# A helical minibinder against a Roadblock/LAMTOR2 domain-containing protein

The binder covers a long surface of its target, a Roadblock/LAMTOR2 domain-containing protein. This surface runs from a strand and its neighbouring loop, past the N-terminal helical region, to an extended loop and a leucine-rich C-terminal helix.

Target sequence: MIEPSLALYGEAFARVDQHLEELLGATGVRYCLLVDRKGFVLSHKEALWAPRPPALDSVATLVASNAAATTALANMLGEPTFAEQTHQGENGTLYVESVGSDALLTLIFDASVALGKVKVYARKTIGKLEPILDEVRDLPEPELGADFSQGATALLDDLLG

Starting binder: MSADTRYLDAVIEGFERLARHKDLDVAIKARRAAGLLERFRAALEADGGDPEFKREVDELADYAIDVMTEKFPDDPEVVEVLREARRLR

Here is the predicted structure of the unmutated complex.
């Protein structure tokens, strides 16, 4: 069964991107990623001071797989899902929280950042992201018409620009 | 009768491969392109495969390839994946 892909572009992408930038600045985390349930990175921000990241594309894939497995575990325990996960290692922490049904907010930080602070700001950011993603998911199909190609070309320019 | 989407499907698949690229600037742009092209694919199918509309959608797929390749002209994966998709044009 193939689920529809979330097509985040244009103004919606710019709004998401801005919210991730604000989250990065407010928390001091090393990386923040918005990952869809298939493991594609929708948007990301990296701290200017952070060392070269690990393979964040691979991290995103694993985060999505882990979220699916954890949801299955939650279902076995009588829960519809677990809202958040925290994985603390010796050198860093991975925090993942659901953004509605479409995506996963993924934050990577070290011991200099308090987990409680991360949770507060993540929750605020999710509250701003969720309506944007809901709007994108519900976008109508492109309409046929004489100006279709012109409108579509402008969208591709903006999307890839 | 269903639309002929073979070329469009190949282009979407190419962008989906690039959406897993190690360079997240490439990956994110490719995911966005794939998503938009998927919406064009749905519109073509809803239209019933009108030859003129199919031509317009295929030209948009060509344009998406051109813009992406222009943005990352020195990335061998971008160039190779999208060149391969273009062969079905």
């Amino acid at each position: 069964m193939i689920e529809p892909s979330l097509a985040l572009y244009g103004e919606a992408f710019a709004r998401v991107d801005q919210h991730l930038e604000e989250l990065l600045g407010a928390t001091g985390v090393r990386y923040c990623l918005l990952v869809d349930r298939k493991g594609f990175v929708l948007s990301h921000k990296e701290a200017l001071w952070a060392p070269r990241p690990p393979a964040l594309d691979s991290v995103a894939t694993l985060v999505a797989s882990n979220a699916a497995a954890t949801t299955a575990l939650a279902n076995m325990l009588g829960e519809p899902t677990f809202a958040e996960q925290t994985h603390q290692g010796e050198n860093g922490t991975l925090y993942v929280e659901s953004v509605g049904s479409d995506a996963l907010l993924t934050l990577i930080f070290d011991a200099s950042v308090a987990l409680g602070k991360v949770k507060v700001y993540a929750r605020k950011t999710i509250g701003k992201l969720e309506p944007i993603l809901d709007e994108v998911r519900d976008l109508p199909e492109p309409e046929l018409g004489a100006d279709f190609s012109q409108g579509a070309t402008a969208l591709l320019d903006d999307l890839l620009g | 009768m269903s639309a002929d989407t073979r070329y469009l499907d190949a282009v979407i698949e190419g962008f989906e491969r690039l959406a897993r690229h190690k360079d997240l600037d490439v990956a994110i742009k490719a995911r966005r392109a794939a998503g938009l092209l998927e919406r064009f694919r749905a519109a073509l199918e809803a239209d019933g495969g009108d030859p003129e509309f199919k031509r317009e959608v295929d030209e948009l797929a060509d344009y998406a390839i051109d813009v992406m390749t222009e943005k990352f002209p020195d990335d061998p994966e971008v160039v190779e994946v999208l060149r391969e998709a273009r062969r079905l044009r």

All structures and outcomes here are computed predictions, and no binding was measured. Each trial makes one or more swaps in the parent, meaning the best design so far, and is compared with it.

## Helix 1 and the start of helix 2

In binder helix 1, R20 lies against target F40 and hydrogen-bonds to the backbone of target K38. Is the R20P variant expected to bind less well than the parent?

Yes, weaker binding is predicted. The variant has no reliable modelled position on the target. Proline cannot supply arginine's hydrogen bond and may also disturb the helix.

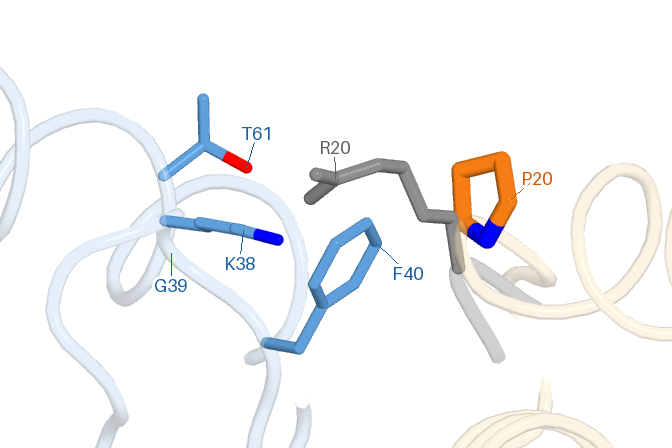
R20P, with the old side chain in gray, the new one in orange, and target K38, G39, F40 and T61 in blue. Here and below, any dashes link polar atoms that lie close in one sampled model; a bond that most other predictions lack is treated as absent in the text.

In binder helix 2, L24 nestles among target V41, H44, L56 and D57. Is L24I predicted to make the binder stickier?

No, it is predicted to be less sticky, and its placement becomes uncertain. Isoleucine is just as large but branches closer to the backbone, so this site probably selects for shape.

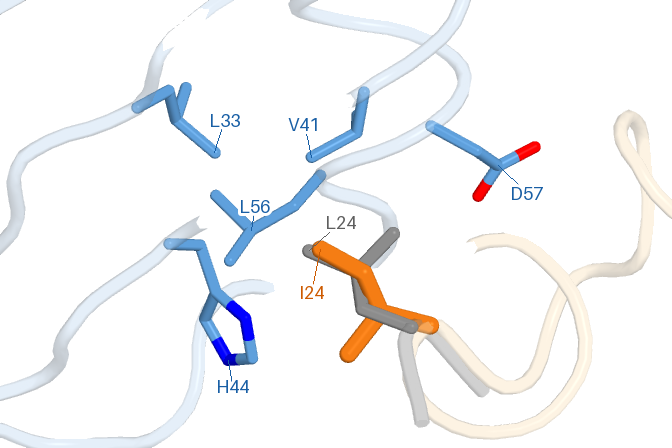
L24I beside target V41, H44, L56 and D57.

R20K puts another positive side chain where binder R20 meets target K38 and F40. Would you expect it to help the binder engage?

No, it should hinder engagement. No dependable complex emerges. Charge alone seems insufficient, perhaps because lysine lacks the flat guanidinium group that can both donate hydrogen bonds and lie against a ring.

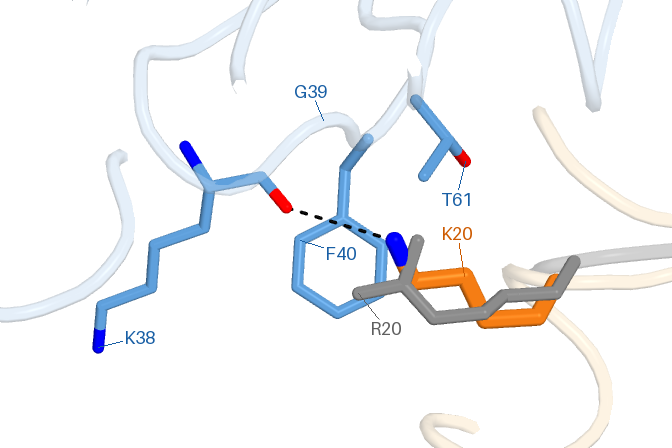
R20K beside target K38, G39 and F40.

Binder I28 rests on target F13 and the stretch from V41 to H44. Is weaker binding predicted for I28L?

Yes, binding is expected to weaken, so the starting design remains the parent. The modelled binder finds no clear seat. Isoleucine's branch near the backbone may fit this strand in a way leucine cannot copy.

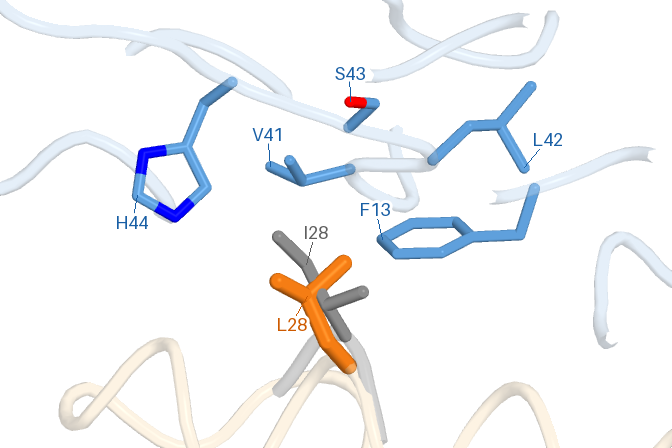
I28L beside target F13, V41, L42, S43 and H44.

## The helix 3 edge and the strand-side contacts

In binder helix 3, E56 hydrogen-bonds to target S149. Does E56L make the modelled binder stickier?

Yes, it is predicted to be far stickier, and this variant becomes the parent. The new leucine only grazes S149. Elsewhere, binder I28 leaves target F13, while binder R32 gains a salt bridge to target D17, a hydrogen bond to the backbone of target L42, and another from its own backbone to target Y9. Leucine may stabilize helix 3 or remove an awkward charge near target F148, letting the binder settle differently; its direct contact explains little.

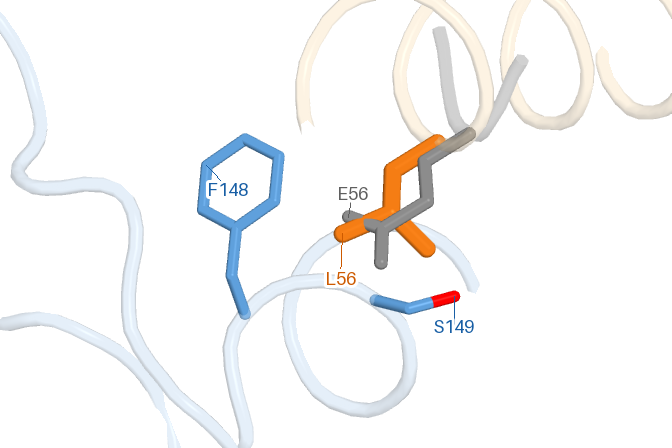
E56L beside target F148 and S149.

In this parent, binder R20 still touches target F40 and the backbone of K38. Would you expect R20F to help engagement?

No, it should hinder engagement greatly. The binder can no longer be placed with confidence. Phenylalanine offers a ring but no side-chain hydrogen bond, and together with proline and lysine it suggests that the site needs arginine's particular reach and bonding geometry.

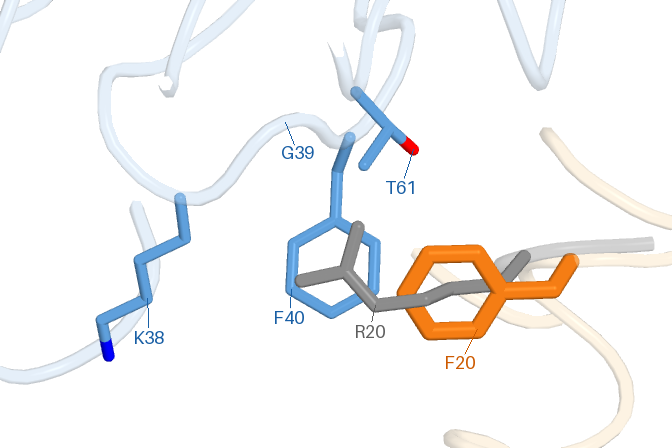
R20F beside target K38, G39 and F40.

Binder I28 covers target V41 through H44, and binder A33 touches target L160. Is the I28L+A33W variant expected to bind less well than the parent?

Yes, much weaker binding is predicted, with no trustworthy arrangement of the chains. I28L was already unfavorable in the starting design. The bulky tryptophan might add crowding, but its effect is not isolated.

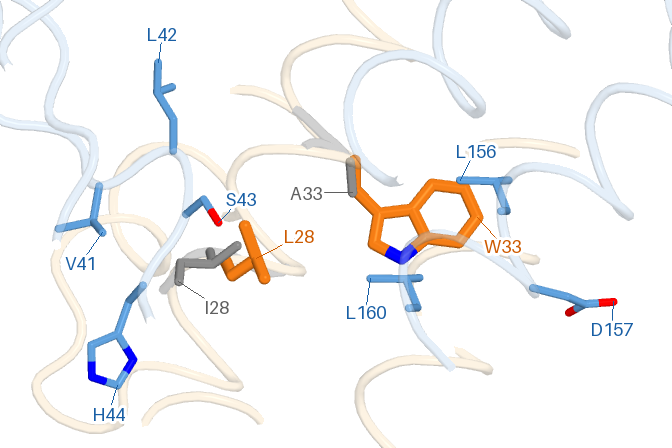
I28L+A33W laid onto the parent's pose, with target V41 through H44, L156 and L160.

## Along the target's C-terminal loop and helix

Binder F53 leans on target L144. Is F53Q expected to make the binder stickier?

No, it is predicted to be less sticky. Glutamine still touches L144 and adds a hydrogen bond to its backbone. Binder R32, however, trades its bonds to target Y9, D17 and L42 for one to the L159 backbone, while binder I28 and R39 pick up target F13 and A7, respectively. The added contacts apparently do not repay the loss of the ring and the rearrangement of R32.

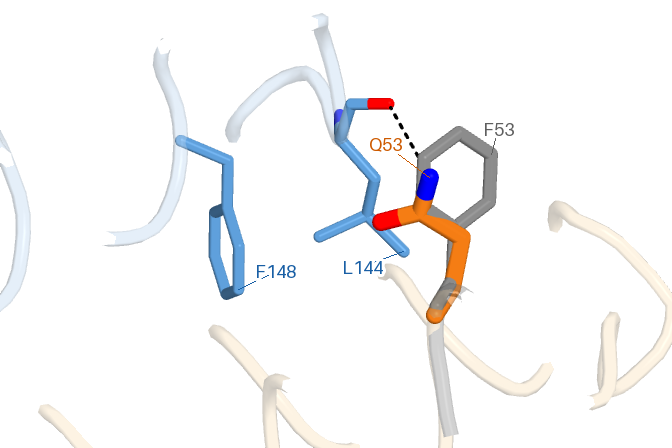
F53Q beside target L144 and F148.

Binder A46 sits at the fringe of target E141, and binder F53 meets target L144. Would you expect A46E+F53L to help engagement?

No, it should be a large hindrance. Leucine keeps the L144 contact, but the new glutamate lies close to the negative E141. Binder R39 gains a hydrogen bond to target Y9, while R32 loses its bonds to target Y9, D17 and L42. Repulsion is a plausible contributor, though the swaps cannot be judged separately.

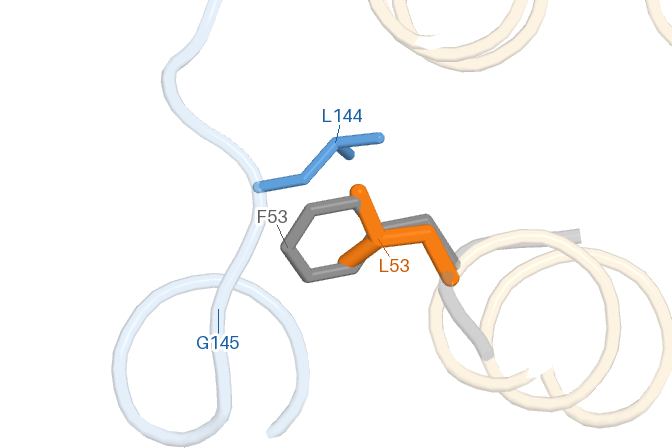
F53L beside target L144 and G145.

Binder L60 contacts target F148, A152 and T153. Binder Y63 lies across target T153, L156 and D157, hydrogen-bonding to the aspartate. Is weaker binding expected from L60V+Y63R?

Yes, far weaker binding is predicted. Valine no longer reaches T153, and arginine retains only L156, forming no salt bridge with D157. Binder R32 again loses its bonds to target Y9, D17 and L42. Despite some new packing elsewhere, thinner coverage of the target helix probably hurts, and either swap could be responsible.

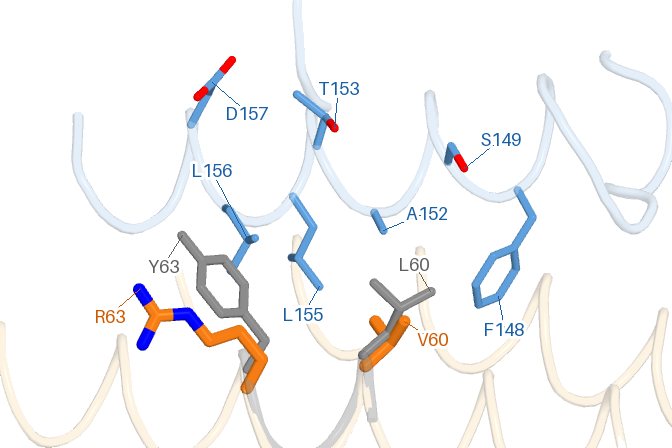
L60V+Y63R beside target F148, A152, T153, L156 and D157.

Binder H21, in a loop, brushes target D57, while binder Y63 spans target T153, L156 and D157. Does H21S+Y63R make the modelled binder stickier?

No, it is computed to be much less sticky. Serine remains marginal to the interface, and arginine again keeps only L156. This time binder R32 holds its bonds. Losing tyrosine is the likeliest cause, since both pairs containing Y63R fare poorly, although that swap is never tested alone.

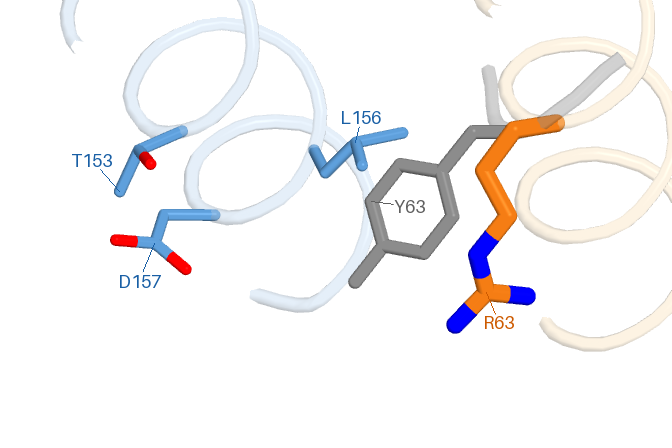
Y63R beside target T153, L156 and D157.

## Across the binder's helical face

Binder L24 occupies the niche formed by target V41, H44, L56 and D57. Would you expect L24R to help engagement?

No, it should hinder engagement severely, and the predicted docking is unreliable. Although D57 offers an opposite charge, arginine is probably too long and polar for a niche where even isoleucine is a poor substitute.

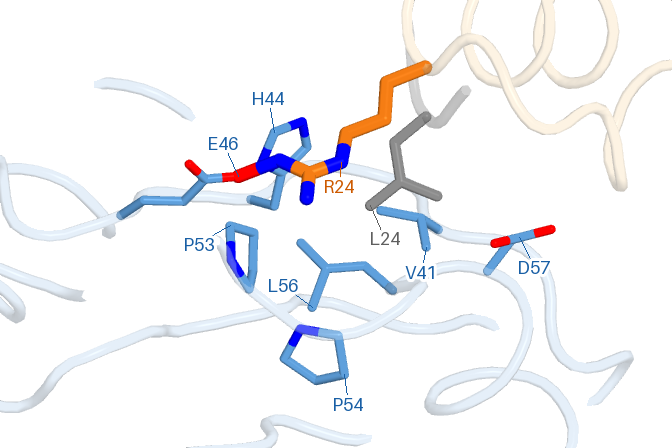
L24R beside target V41, H44, E46, L56 and D57.

Binder K29 rests against target L160, and binder F53 against target L144. Is the K29H+F53V variant expected to bind less well than the parent?

Yes, a large drop in binding is predicted. Histidine gives up L160 and only skims target L159, while valine keeps L144. Some contacts form elsewhere, but binder R32 loses its bonds to target Y9, D17 and L42. That loss accompanies every replacement of F53, hinting that the ring helps seat the binder, though K29H may also contribute.

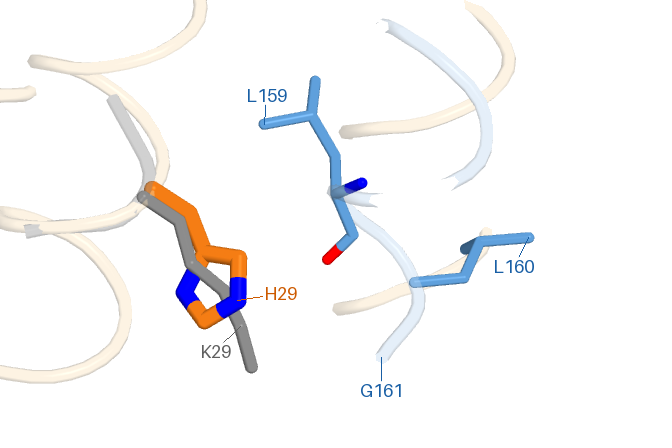
K29H beside target L159, L160 and G161.

Binder L44 scarcely reaches target L144, and binder V67 touches target L160. Is L44I+V67L expected to make the binder stickier?

Yes, it is predicted to be stickier, and both swaps are carried forward. Binder I44 makes no lasting target contact, whereas L67 spans target L156 and L160. Binder L60 also gains target L156, while binder M68 loses L160. Fuller hydrophobic packing on the target helix is a likely reason, but an effect of I44 within the binder cannot be excluded.

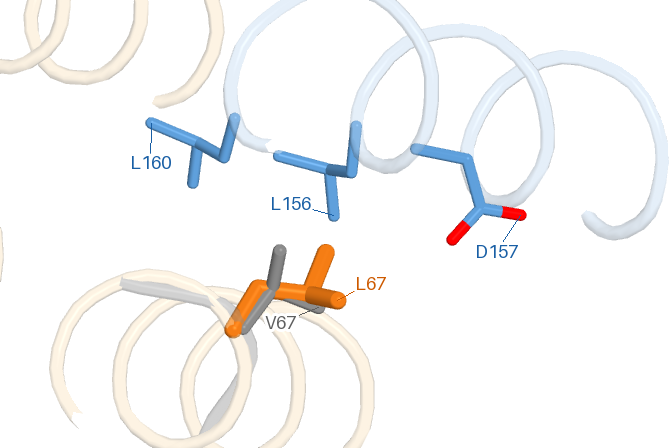
V67L beside target L156, D157 and L160.

Binder R20 and R31 both touch target F40, and R20 also bonds to the backbone of target K38. Would you expect R20E+R31I to help engagement?

No, it should hinder engagement greatly, so the parent stays. No convincing complex is predicted. Glutamate cannot donate arginine's hydrogen bond, which fits the other losses at position 20, but the share due to R31I is unknown.

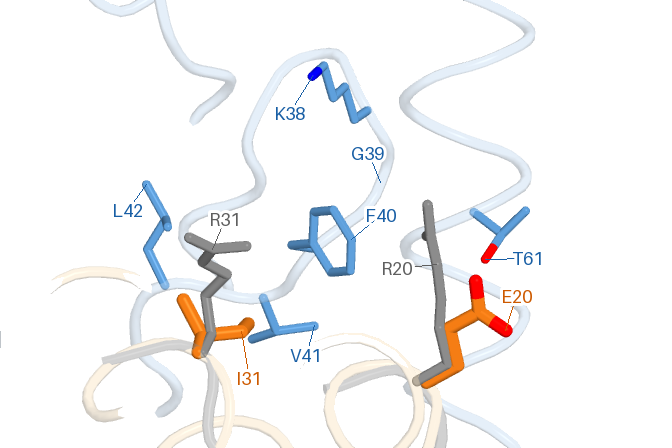
R20E+R31I laid onto the parent's pose, with target K38, G39, F40, V41 and L42.

## The whole interface

The best design of the series carries L44I+E56L+V67L and is predicted to bind far better than the start.

Final binder: MSADTRYLDAVIEGFERLARHKDLDVAIKARRAAGLLERFRAAIEADGGDPEFKRLVDELADYAIDLMTEKFPDDPEVVEVLREARRLR

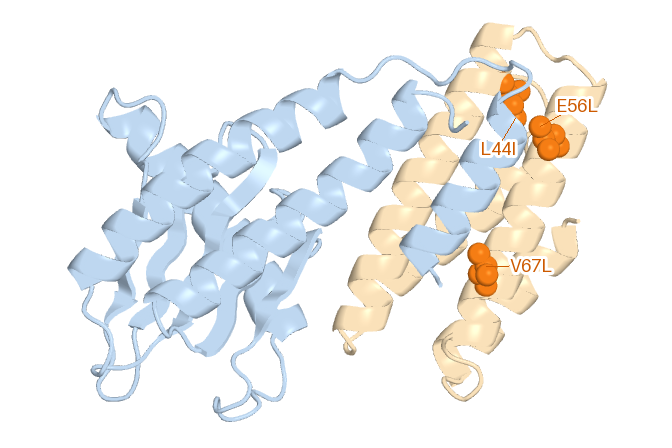
The final complex, with the target in pale blue, the binder in pale orange and the side chains of L44I+E56L+V67L as orange spheres.

Around the target's strand and adjoining loop, the predictions favor precise shapes: arginine at binder position 20 for target K38 and F40, leucine at 24, and isoleucine at 28. Even conservative swaps are disfavored here. The predictions also favor a seating in which binder R32 reaches target Y9, D17 and L42, although that alone is not enough.

Along the target's C-terminal loop and helix, the predictions favor a largely hydrophobic binder face, with phenylalanine at 53 and leucine rather than glutamate at 56. Paired swaps give less direct support to leucine at 60 and 67 and to tyrosine at 63, which both covers target L156 and bonds to D157. On the same tentative footing, they argue against an acid at binder position 46, beside target E141. Nor do the predictions reward arginine placed near a target acid at the expense of a well-fitted leucine or tyrosine.